Supplementary Note: Stepwise redesign of a three-helix minibinder against glutathione peroxidase

The target was glutathione peroxidase, an enzyme that uses glutathione to reduce peroxides; the chain modelled may be one domain of it. The binder was a 93-residue minibinder. Structures and outcomes alike were computed: each effect on binding reported below rests on a computational interface score, and none was measured in an experiment.

Target sequence: MSSFYDLKPLDKTGQPYDFAQLKGKVVLIVNVASKCGFTPQYKGLEELYQKYRDRGLVIIGFPCNQFAKQEPGTDEEIASFCSLNYGVDFPIMKKIDVNGDNTDPVYKFLKSKKSGLLGFKGIKWNFEKFLVDKNGEVVGRFSSVKTPESLEPEIEKLL

Starting binder sequence: QSEEELEEDAEELLALLLAMQDEAEDEEELEEMMEEFAAMFENEEEMAEFIEKLEKLMESRGNNSSREQRALRQLRRAYRRFRRRRRRRRHHQ

Computed backbone of the complex, before any changes:
Amino acid sequence: MSSFYDLKPLDKTGQPYDFAQLKGKVVLIVNVASKCGFTPQYKGLEELYQKYRDRGLVIIGFPCNQFAKQEPGTDEEIASFCSLNYGVDFPIMKKIDVNGDNTDPVYKFLKSKKSGLLGFKGIKWNFEKFLVDKNGEVVGRFSSVKTPESLEPEIEKLL
Amino acid sequence: QSEEELEEDAEELLALLLAMQDEAEDEEELEEMMEEFAAMFENEEEMAEFIEKLEKLMESRGNNSSREQRALRQLRRAYRRFRRRRRRRRHHQ
């Protein structure tokens, strides 16, 4: 009977990032990579964050190397890439697994609440998105091809 | 999941598979990407069900490009390789 707010993934420095601090926020969670054709989506994610951060949007990126090994770097290298190339200033967490036996508890929770394309729970590729409302309920899941900009109406409804 | 949602899912999945085709530099890299995609399934039956659903929805759409048809064939090849490797492992158990 875990809740979203009981989760404590590690940030890029290896310290717990306590999701209890996200109570009352709309949270967009994205598995990310630096060497992917979808990596330019960081630009749209940063634009959403800048537009809505003062209205209660939090975006959290989880680096993952499970899709064509497109996130090979250290946590420090990944964070520097995001900041230098896309100006990202929303949280980027420690690199994790999102599928398989070593799936991070955050993704075990998210996948248990929303199925992806064709009803399958596995994360299909880089830049899948989960949308969590102000009460910690997972209310949306969007495939890699859904741009950050296209999610704006869904985010607006929840703020 | 409604039939309309399944059709939208199939369109998005096909777009994803086409993006993977575009990202790969050669056929060998694409095969590796498809094998990694296949590895997300928990078992052979789940992957077979996924492919059958996609195939049925593509047939119902009717207007599938040659690239989309190739994507389905590539996924079927990945499935056959996945199934062969699973059979070899079962013989050790």

In the starting model, three binder helices lay against target loops and one helix residue, Phe38. Helix 1 covered the most ground. Its Asp9, Glu12 and Leu13 met target Leu117, with Asp9 also hydrogen bonding to the backbone of target Leu118 and Glu12 forming a salt bridge with target Lys146. Farther along, Leu16 and Ala19 packed against target Phe38, Leu16 and Met20 against target Trp125, and Glu23 reached target Cys36, Gly37 and Gln70. Helix 2 placed Met33 on target Trp125, and Phe37 and Met40 on target Lys124, while Glu36 hydrogen bonded to the backbone of target Ala68. Helix 3 set Glu46, Glu49 and Phe50 against target Phe120, and its Lys53 hydrogen bonded to the backbone of target Leu118. At each step, mutations were made to the current lead, which at first was this starting design.

Step 1. The mutations were A19Q, F37R and L54K. In the starting design, Ala19 packed against target Phe38, Phe37 lay on target Lys124, and Leu54 made only marginal contact with target Leu118. The predicted effect of the triple change was strongly negative, and the starting design remained the current lead. The model gave no trustworthy placement for the new side chains, so no replacement contacts can be described. Arg37 would have brought a positive charge towards target Lys124, which may have contributed, but the three mutations were not separated.

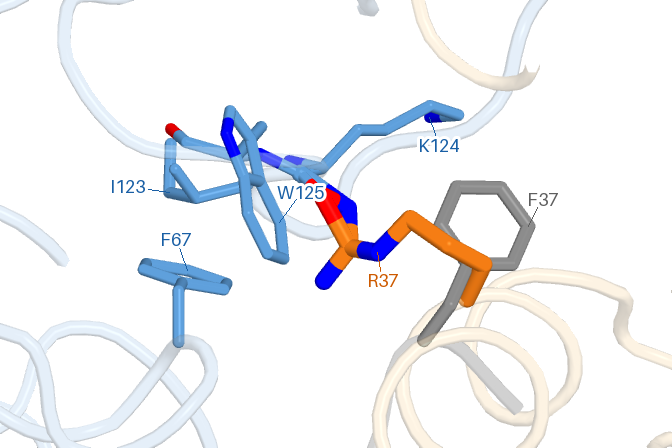
Close-up of F37R, with the old side chain in gray, the new one in orange and target residues, including Phe67, Ile123, Lys124 and Trp125, in blue. Only one of the repeated predictions is pictured each time, with dashes for its possible hydrogen bonds; the discussion ignores those that don't recur across predictions.

Step 2. Q21I, E23Q and E36V were introduced together. Gln21 had no lasting contact with the target. Glu23 packed against target Cys36 and hydrogen bonded to both the backbone of target Gly37 and target Gln70, and Glu36 hydrogen bonded to the backbone of target Ala68. The triple mutant ranked worse, so the current lead did not change. Ile21 still found no stable partner, Gln23 kept only packing against target Gly37, and Val36 exchanged its hydrogen bond for packing on target Phe67. Met40 also lost target Lys124. The loss of the hydrogen bonds made by Glu23 is a plausible part of the cost, though the set does not isolate it.

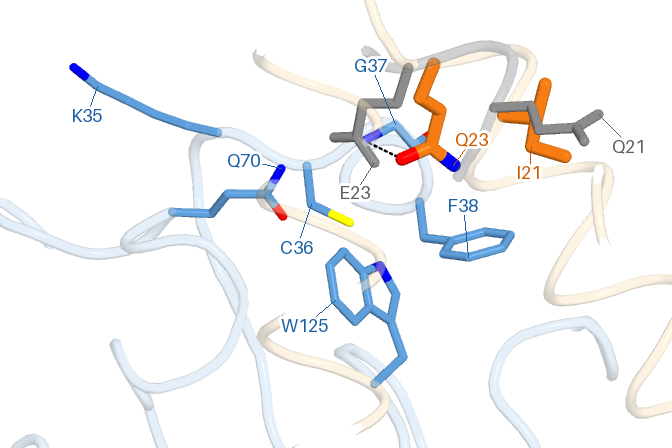
Close-up of E23Q and Q21I, with target residues including Cys36, Gly37, Phe38 and Gln70.

Step 3. A single mutation, M40Q, was made in helix 2, where Met40 packed against target Lys124. The mutant outperformed its parent in silico and became the current lead. Gln40 hydrogen bonded to the backbone of target Gln66 and to target Asn99, and packed against target Phe67. Elsewhere, Phe37 gained contact with target Trp125 and Lys53 with target Leu118. The likely reason is that a polar side chain could hydrogen bond in this partly polar spot, as methionine had not.

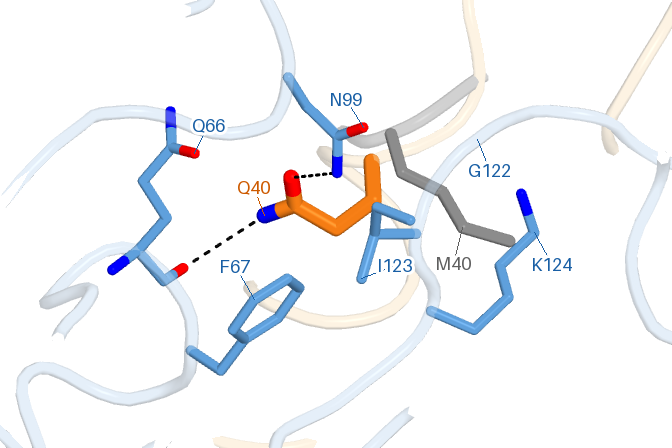
Close-up of M40Q, with target residues including Gln66, Phe67, Asn99 and Lys124.

Step 4. F37L and K53R were combined. In the current lead, Phe37 packed against target Lys124 and Trp125, while Lys53 both packed against target Leu118 and hydrogen bonded to its backbone. Predicted affinity was lower, and the current lead was kept. The listed contacts do not explain this, since Leu37 and Arg53 retained every one of them. Leucine does lack the aromatic ring of phenylalanine, which may have weakened the packing at position 37, but K53R could equally have contributed.

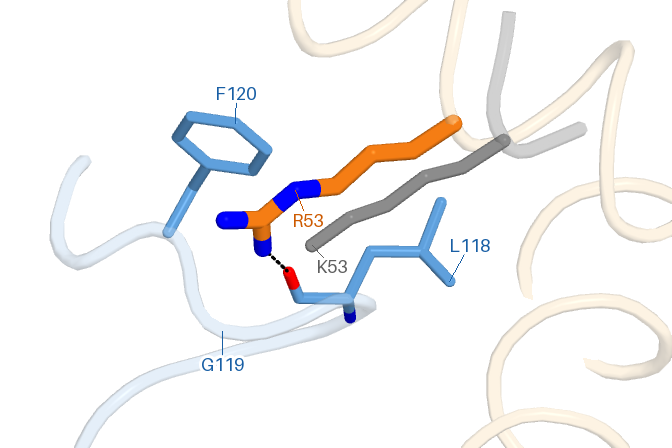
Close-up of K53R, with target residues Leu118, Gly119 and Phe120.

Step 5. The mutations were E4A, E11R and F50L. Neither Glu4 nor Glu11 had a steady target contact, whereas Phe50 packed against target Leu118 and Phe120. The combination underperformed the current lead in silico and was set aside. Ala4 and Arg11 remained without stable partners. Leu50 held on to target Phe120 but lost Leu118, and Phe41 picked up a contact with Phe120. The smaller side chain at position 50 accounts for the lost contact, but the model does not show which of the three mutations lowered the ranking.

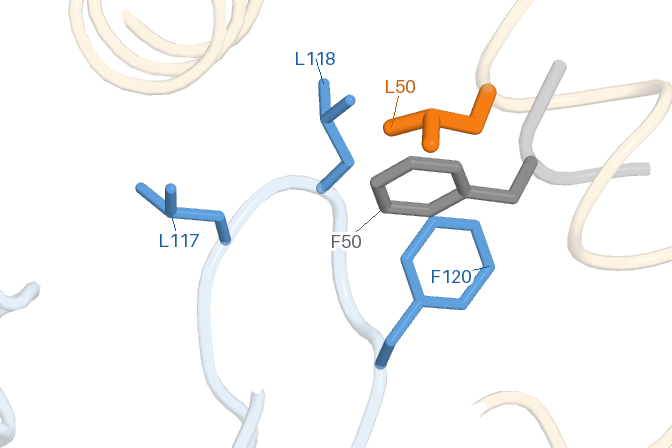
Close-up of F50L, with target residues Leu117, Leu118 and Phe120.

Step 6. Q40W replaced the glutamine that hydrogen bonded to the backbone of target Gln66 and to target Asn99 while packing against target Phe67. This single mutant ranked worse, leaving the current lead in place. Trp40 packed against all three of those target residues but made neither hydrogen bond. Broader aromatic contact apparently did not make up for the lost polar interactions.

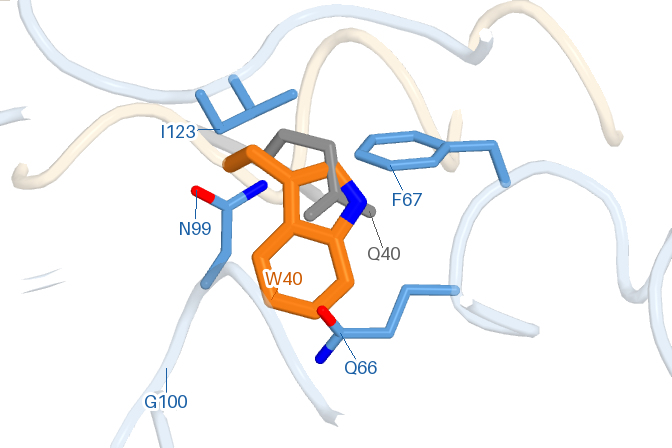
Close-up of Q40W, with target residues including Gln66, Phe67, Asn99 and Ile123.

Step 7. Two charge reversals, E23R and E46R, were made together. Glu23 packed against target Cys36 and hydrogen bonded to the backbone of target Gly37 and to target Gln70; Glu46 packed against target Phe120. Predicted affinity was much lower, and the current lead stood. The binder could not be placed reliably, so the fate of either arginine is unknown. Removing the acidic group that made the hydrogen bonds of Glu23 is a plausible contributor, although E46R was never tested apart from it.

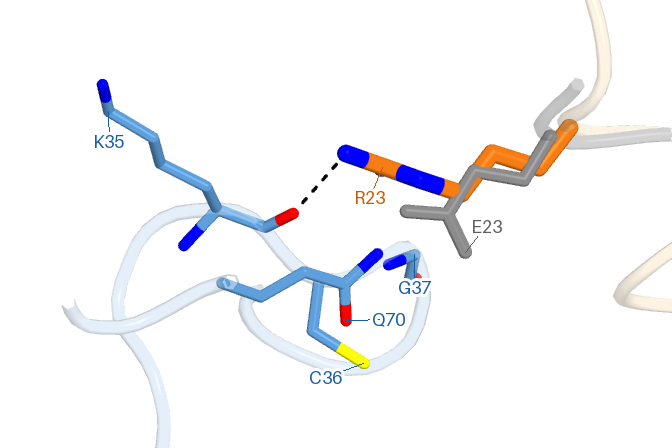
Close-up of E23R, with target residues Lys35, Cys36, Gly37 and Gln70.

Step 8. K53S and L54K altered neighbouring positions in helix 3. Lys53 packed against target Leu118 and hydrogen bonded to its backbone, while Leu54 made slight contact with the same residue. The pair ranked far worse than the current lead, which was retained. Neither Ser53 nor Lys54 had a steady target contact. Gln40 also lost its hydrogen bond to the backbone of target Gln66, and Glu49 its packing on target Phe120, although Phe41 gained Phe120. Serine is much shorter than lysine, which probably explains the lost contact at position 53; how much each mutation cost is unresolved.

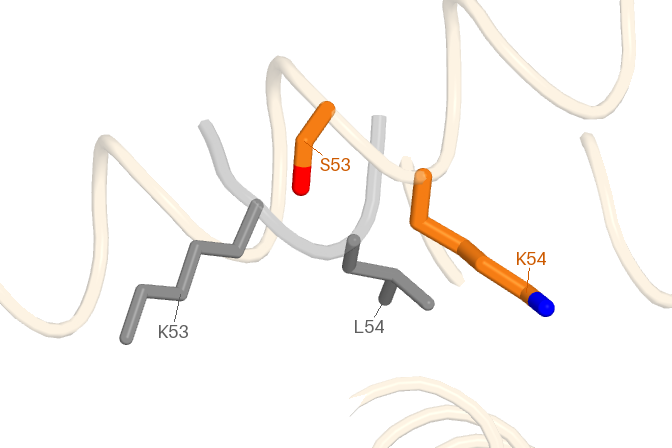
Close-up of K53S and L54K, with the old binder laid onto the new pose and no target residue close enough to be drawn.

Step 9. L6G was paired with F50L. Leu6 packed against target Leu118, and Phe50 against target Leu118 and Phe120. The predicted effect was close to neutral, and the current lead was not replaced. Gly6 made only a marginal contact with target Leu118, while Leu50 kept Phe120 alone. Glu12 lost its salt bridge with target Lys146 but gained packing on target Ser143. Lys53 lost its hydrogen bond to the backbone of Leu118, Leu13 gained packing on that residue, and the backbone of Gln40 formed a hydrogen bond with target Lys124. These gains and losses may have roughly balanced.

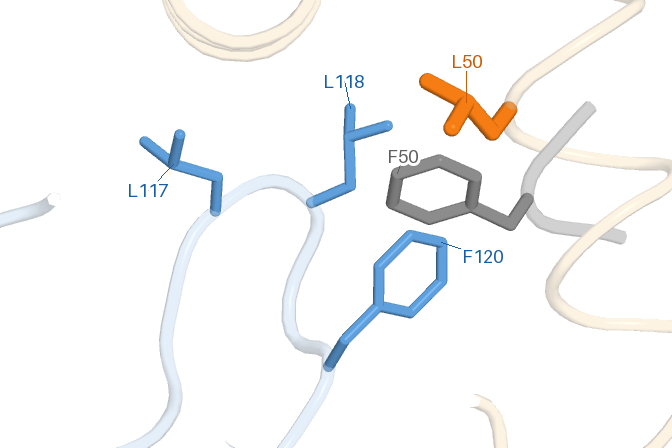
Close-up of F50L, with target residues Leu117, Leu118 and Phe120.

Step 10. E36I, E49Q and F50L were introduced at once. Glu36 packed against target Phe67 and Ala68, Glu49 against target Phe120, and Phe50 against target Leu118 and Phe120. The triple mutant ranked better and became the current lead. Ile36 kept both of its predecessor's partners and added target Trp125; Gln49 had only slight contact with Phe120, and Leu50 packed on Phe120 alone. The shifts at Glu12, Leu13, Lys53 and the Gln40 backbone seen in step 9 recurred, and Gln40 also lost its hydrogen bond to the backbone of target Gln66. An apolar side chain at position 36 suits the aromatic surface of Phe67 and Trp125, a likely but unisolated source of the gain.

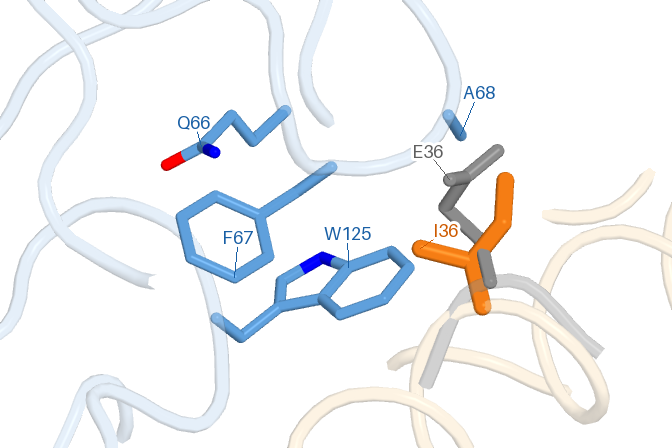
Close-up of E36I, with target residues Gln66, Phe67, Ala68 and Trp125.

Step 11. The set was M20L, Q40H and L50K. Met20 packed against target Trp125. Gln40 packed against target Phe67 and Lys124, hydrogen bonded to target Asn99, and made a backbone hydrogen bond to Lys124. Leu50 packed against target Phe120. The predicted effect was strongly negative, so the current lead carried over. Leu20 still met Trp125, and His40 hydrogen bonded to Asn99 and to the backbone of target Gln66. Lys50 stayed on Phe120 and gained a hydrogen bond to the backbone of target Leu118. However, Leu13 lost Leu118 and Leu16 lost Trp125. Placing a charged lysine against apolar Phe120 may have been unfavourable, but the mutations were not separated.

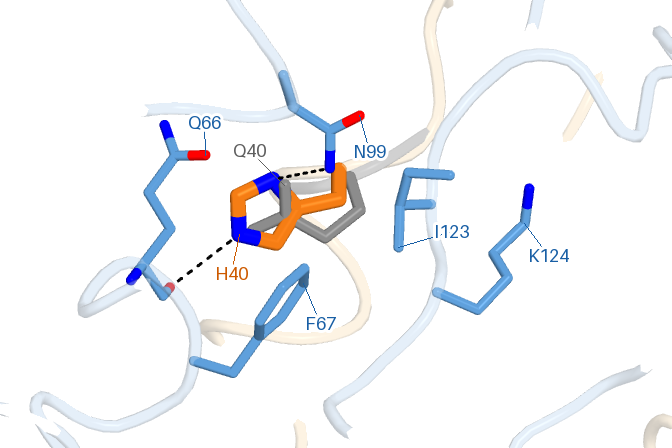
Close-up of Q40H, with target residues including Gln66, Phe67, Asn99 and Lys124.

Step 12. L6F, A15V and F41W each installed a larger side chain. Leu6 packed against target Leu118, Ala15 only grazed target Val145, and Phe41 packed against target Phe120 and Lys124. The triple mutant ranked far worse, and the current lead was unchanged. Phe6 and Trp41 kept their partners, Val15 packed against Val145, and Glu12 regained its salt bridge with target Lys146. Against this, Glu12 lost target Ser143, Leu50 lost Phe120, and the Gln40 backbone lost its hydrogen bond to Lys124. The added bulk may have disturbed the fit nearby, though no single mutation can be held responsible.

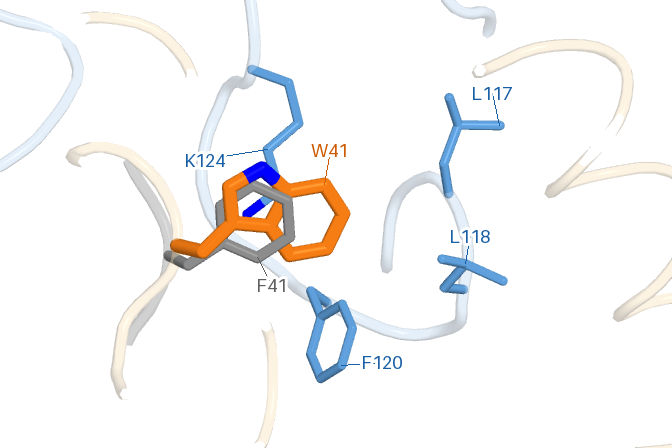
Close-up of F41W, with target residues Leu117, Leu118, Phe120 and Lys124.

Step 13. A19E was tested alone at the helix 1 position where Ala19 packed against target Phe38. Predicted affinity was essentially unchanged, and the current lead was retained. Glu19 still packed against Phe38, which fits the flat result: neither the larger size nor the negative charge had a marked predicted effect here.

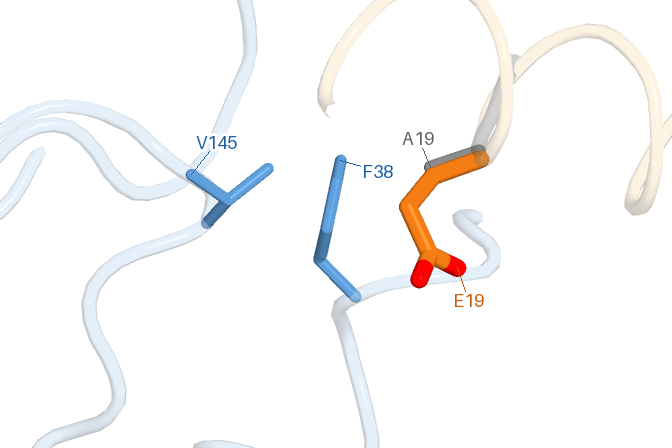
Close-up of A19E, with target residues Phe38 and Val145.

Step 14. L6K and M20I changed two helix 1 residues, Leu6 packing against target Leu118 and Met20 against target Trp125. The double mutant outperformed its parent in silico and became the current lead. Lys6 and Ile20 kept the same partners, while Leu13 gained target Phe120 and Met33 gained target Ala68. Those extra apolar contacts may account for the improvement, but the contacts do not show which mutation brought it about.

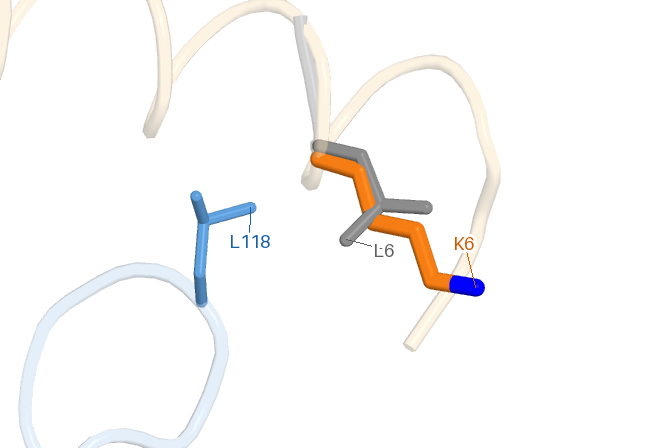
Close-up of L6K, with target residue Leu118.

Step 15. L16A shortened a helix 1 side chain that packed against target Phe38, Trp125 and Val145. Alone, it ranked worse, and the current lead was kept. Ala16 made only faint contact with Val145 and none with the two aromatic residues. The loss of apolar bulk is the likely cause.

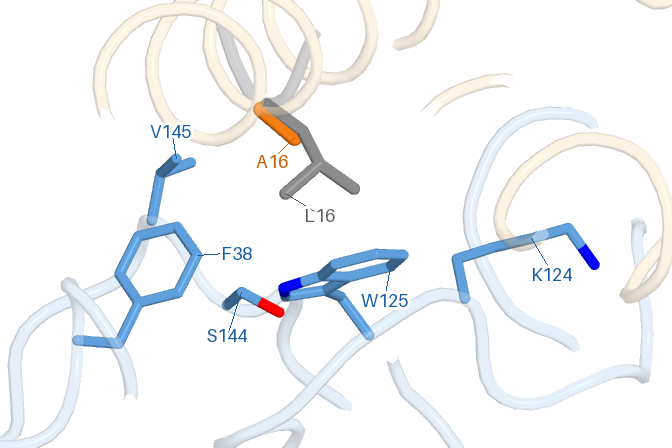
Close-up of L16A, with target residues including Phe38, Trp125, Ser144 and Val145.

Step 16. E23D kept the negative charge on a shorter side chain. Glu23 packed against target Cys36 and Gly37 and hydrogen bonded to the backbone of Gly37 and to target Gln70. The mutant ranked about level with the current lead and did not displace it. Asp23 kept both hydrogen bonds but lost the packing, which suggests that the hydrogen bonds mattered more than the extra contact.

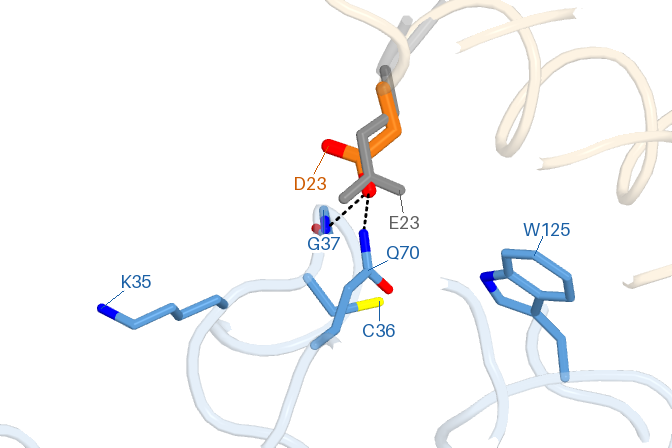
Close-up of E23D, with target residues including Cys36, Gly37, Gln70 and Trp125.

Step 17. I20Y, I36L and F41I were made together. Ile20 packed against target Trp125, Ile36 against target Phe67, Ala68 and Trp125, and Phe41 against target Phe120 and Lys124. The predicted effect was strongly negative, and the current lead again stood. With no dependable model of the complex, the new contacts are unknown. Losing the aromatic ring at position 41 may have hurt, but the larger Tyr20 and the reshaped Leu36 are equally open explanations.

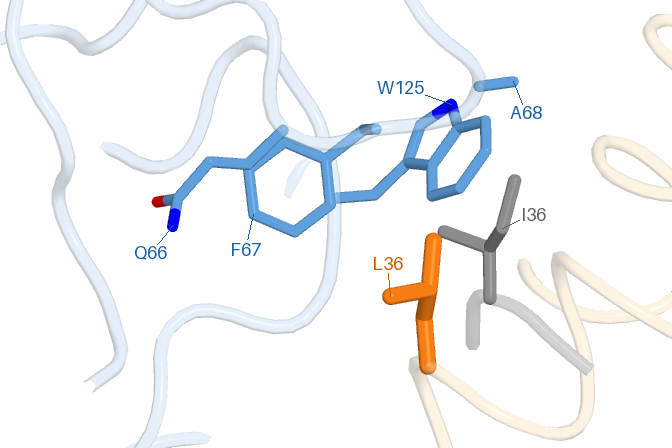
Close-up of I36L, with target residues Gln66, Phe67, Ala68 and Trp125.

The best design overall was therefore the lead from step 14, carrying L6K, M20I, E36I, M40Q, E49Q and F50L. It ranked far better than the starting design, and its interface was modelled with confidence.

Final binder sequence: QSEEEKEEDAEELLALLLAIQDEAEDEEELEEMMEIFAAQFENEEEMAQLIEKLEKLMESRGNNSSREQRALRQLRRAYRRFRRRRRRRRHHQ

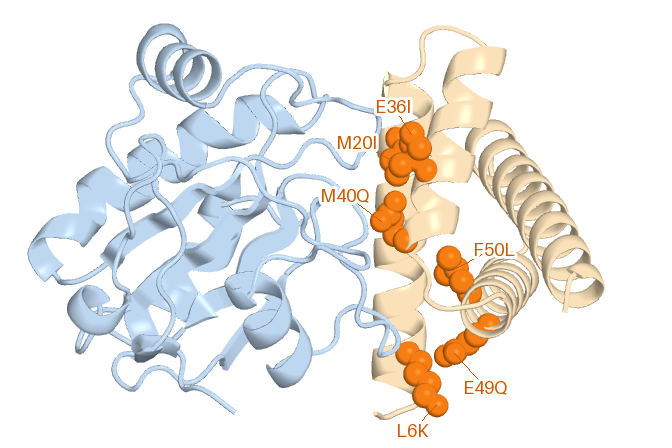
The whole final complex, with the target in pale blue, the binder in pale orange and side chains that differ from the start as orange spheres.

What this target wants from a binder, as far as the predictions show, is an apolar core with polar contacts at selected points. On helix 1, they favor a bulky apolar residue at position 16, facing target Phe38, Trp125 and Val145; cutting it back to alanine was unfavourable on its own. Position 23 favors an acidic side chain that hydrogen bonds to the backbone of target Gly37 and to target Gln70. Aspartate served about as well as glutamate, whereas glutamine and arginine appeared only in sets that ranked worse. Position 19 tolerated glutamate beside target Phe38. Asp9, Glu12 and Leu13 were never mutated, so their importance is inferred only from their contacts around target Leu117, Leu118 and Lys146.

On helix 2, the predictions favor glutamine at position 40, near target Phe67, Asn99 and Lys124, over methionine or tryptophan. Isoleucine at 36 suits target Phe67, Ala68 and Trp125, though its benefit was seen only alongside other mutations. Phenylalanine at 37 is the safer choice beside target Lys124 and Trp125, since both sets that replaced it ranked worse. The same holds for phenylalanine at 41, beside target Phe120 and Lys124.

Near target Leu118 and Phe120, leucine at position 50 was acceptable in some combinations, while lysine there appeared in a set that fared much worse. Lysine at 53 is worth keeping for its reach to Leu118. Lysine at 6 and isoleucine at 20 came together in a favourable pair, so their separate value remains open. The predictions advise against trimming the apolar core, removing the acidic group at 23, or giving up the polar side chain at 40 for aromatic bulk. They also urge caution with several simultaneous changes, which often ranked worse without revealing which one was at fault.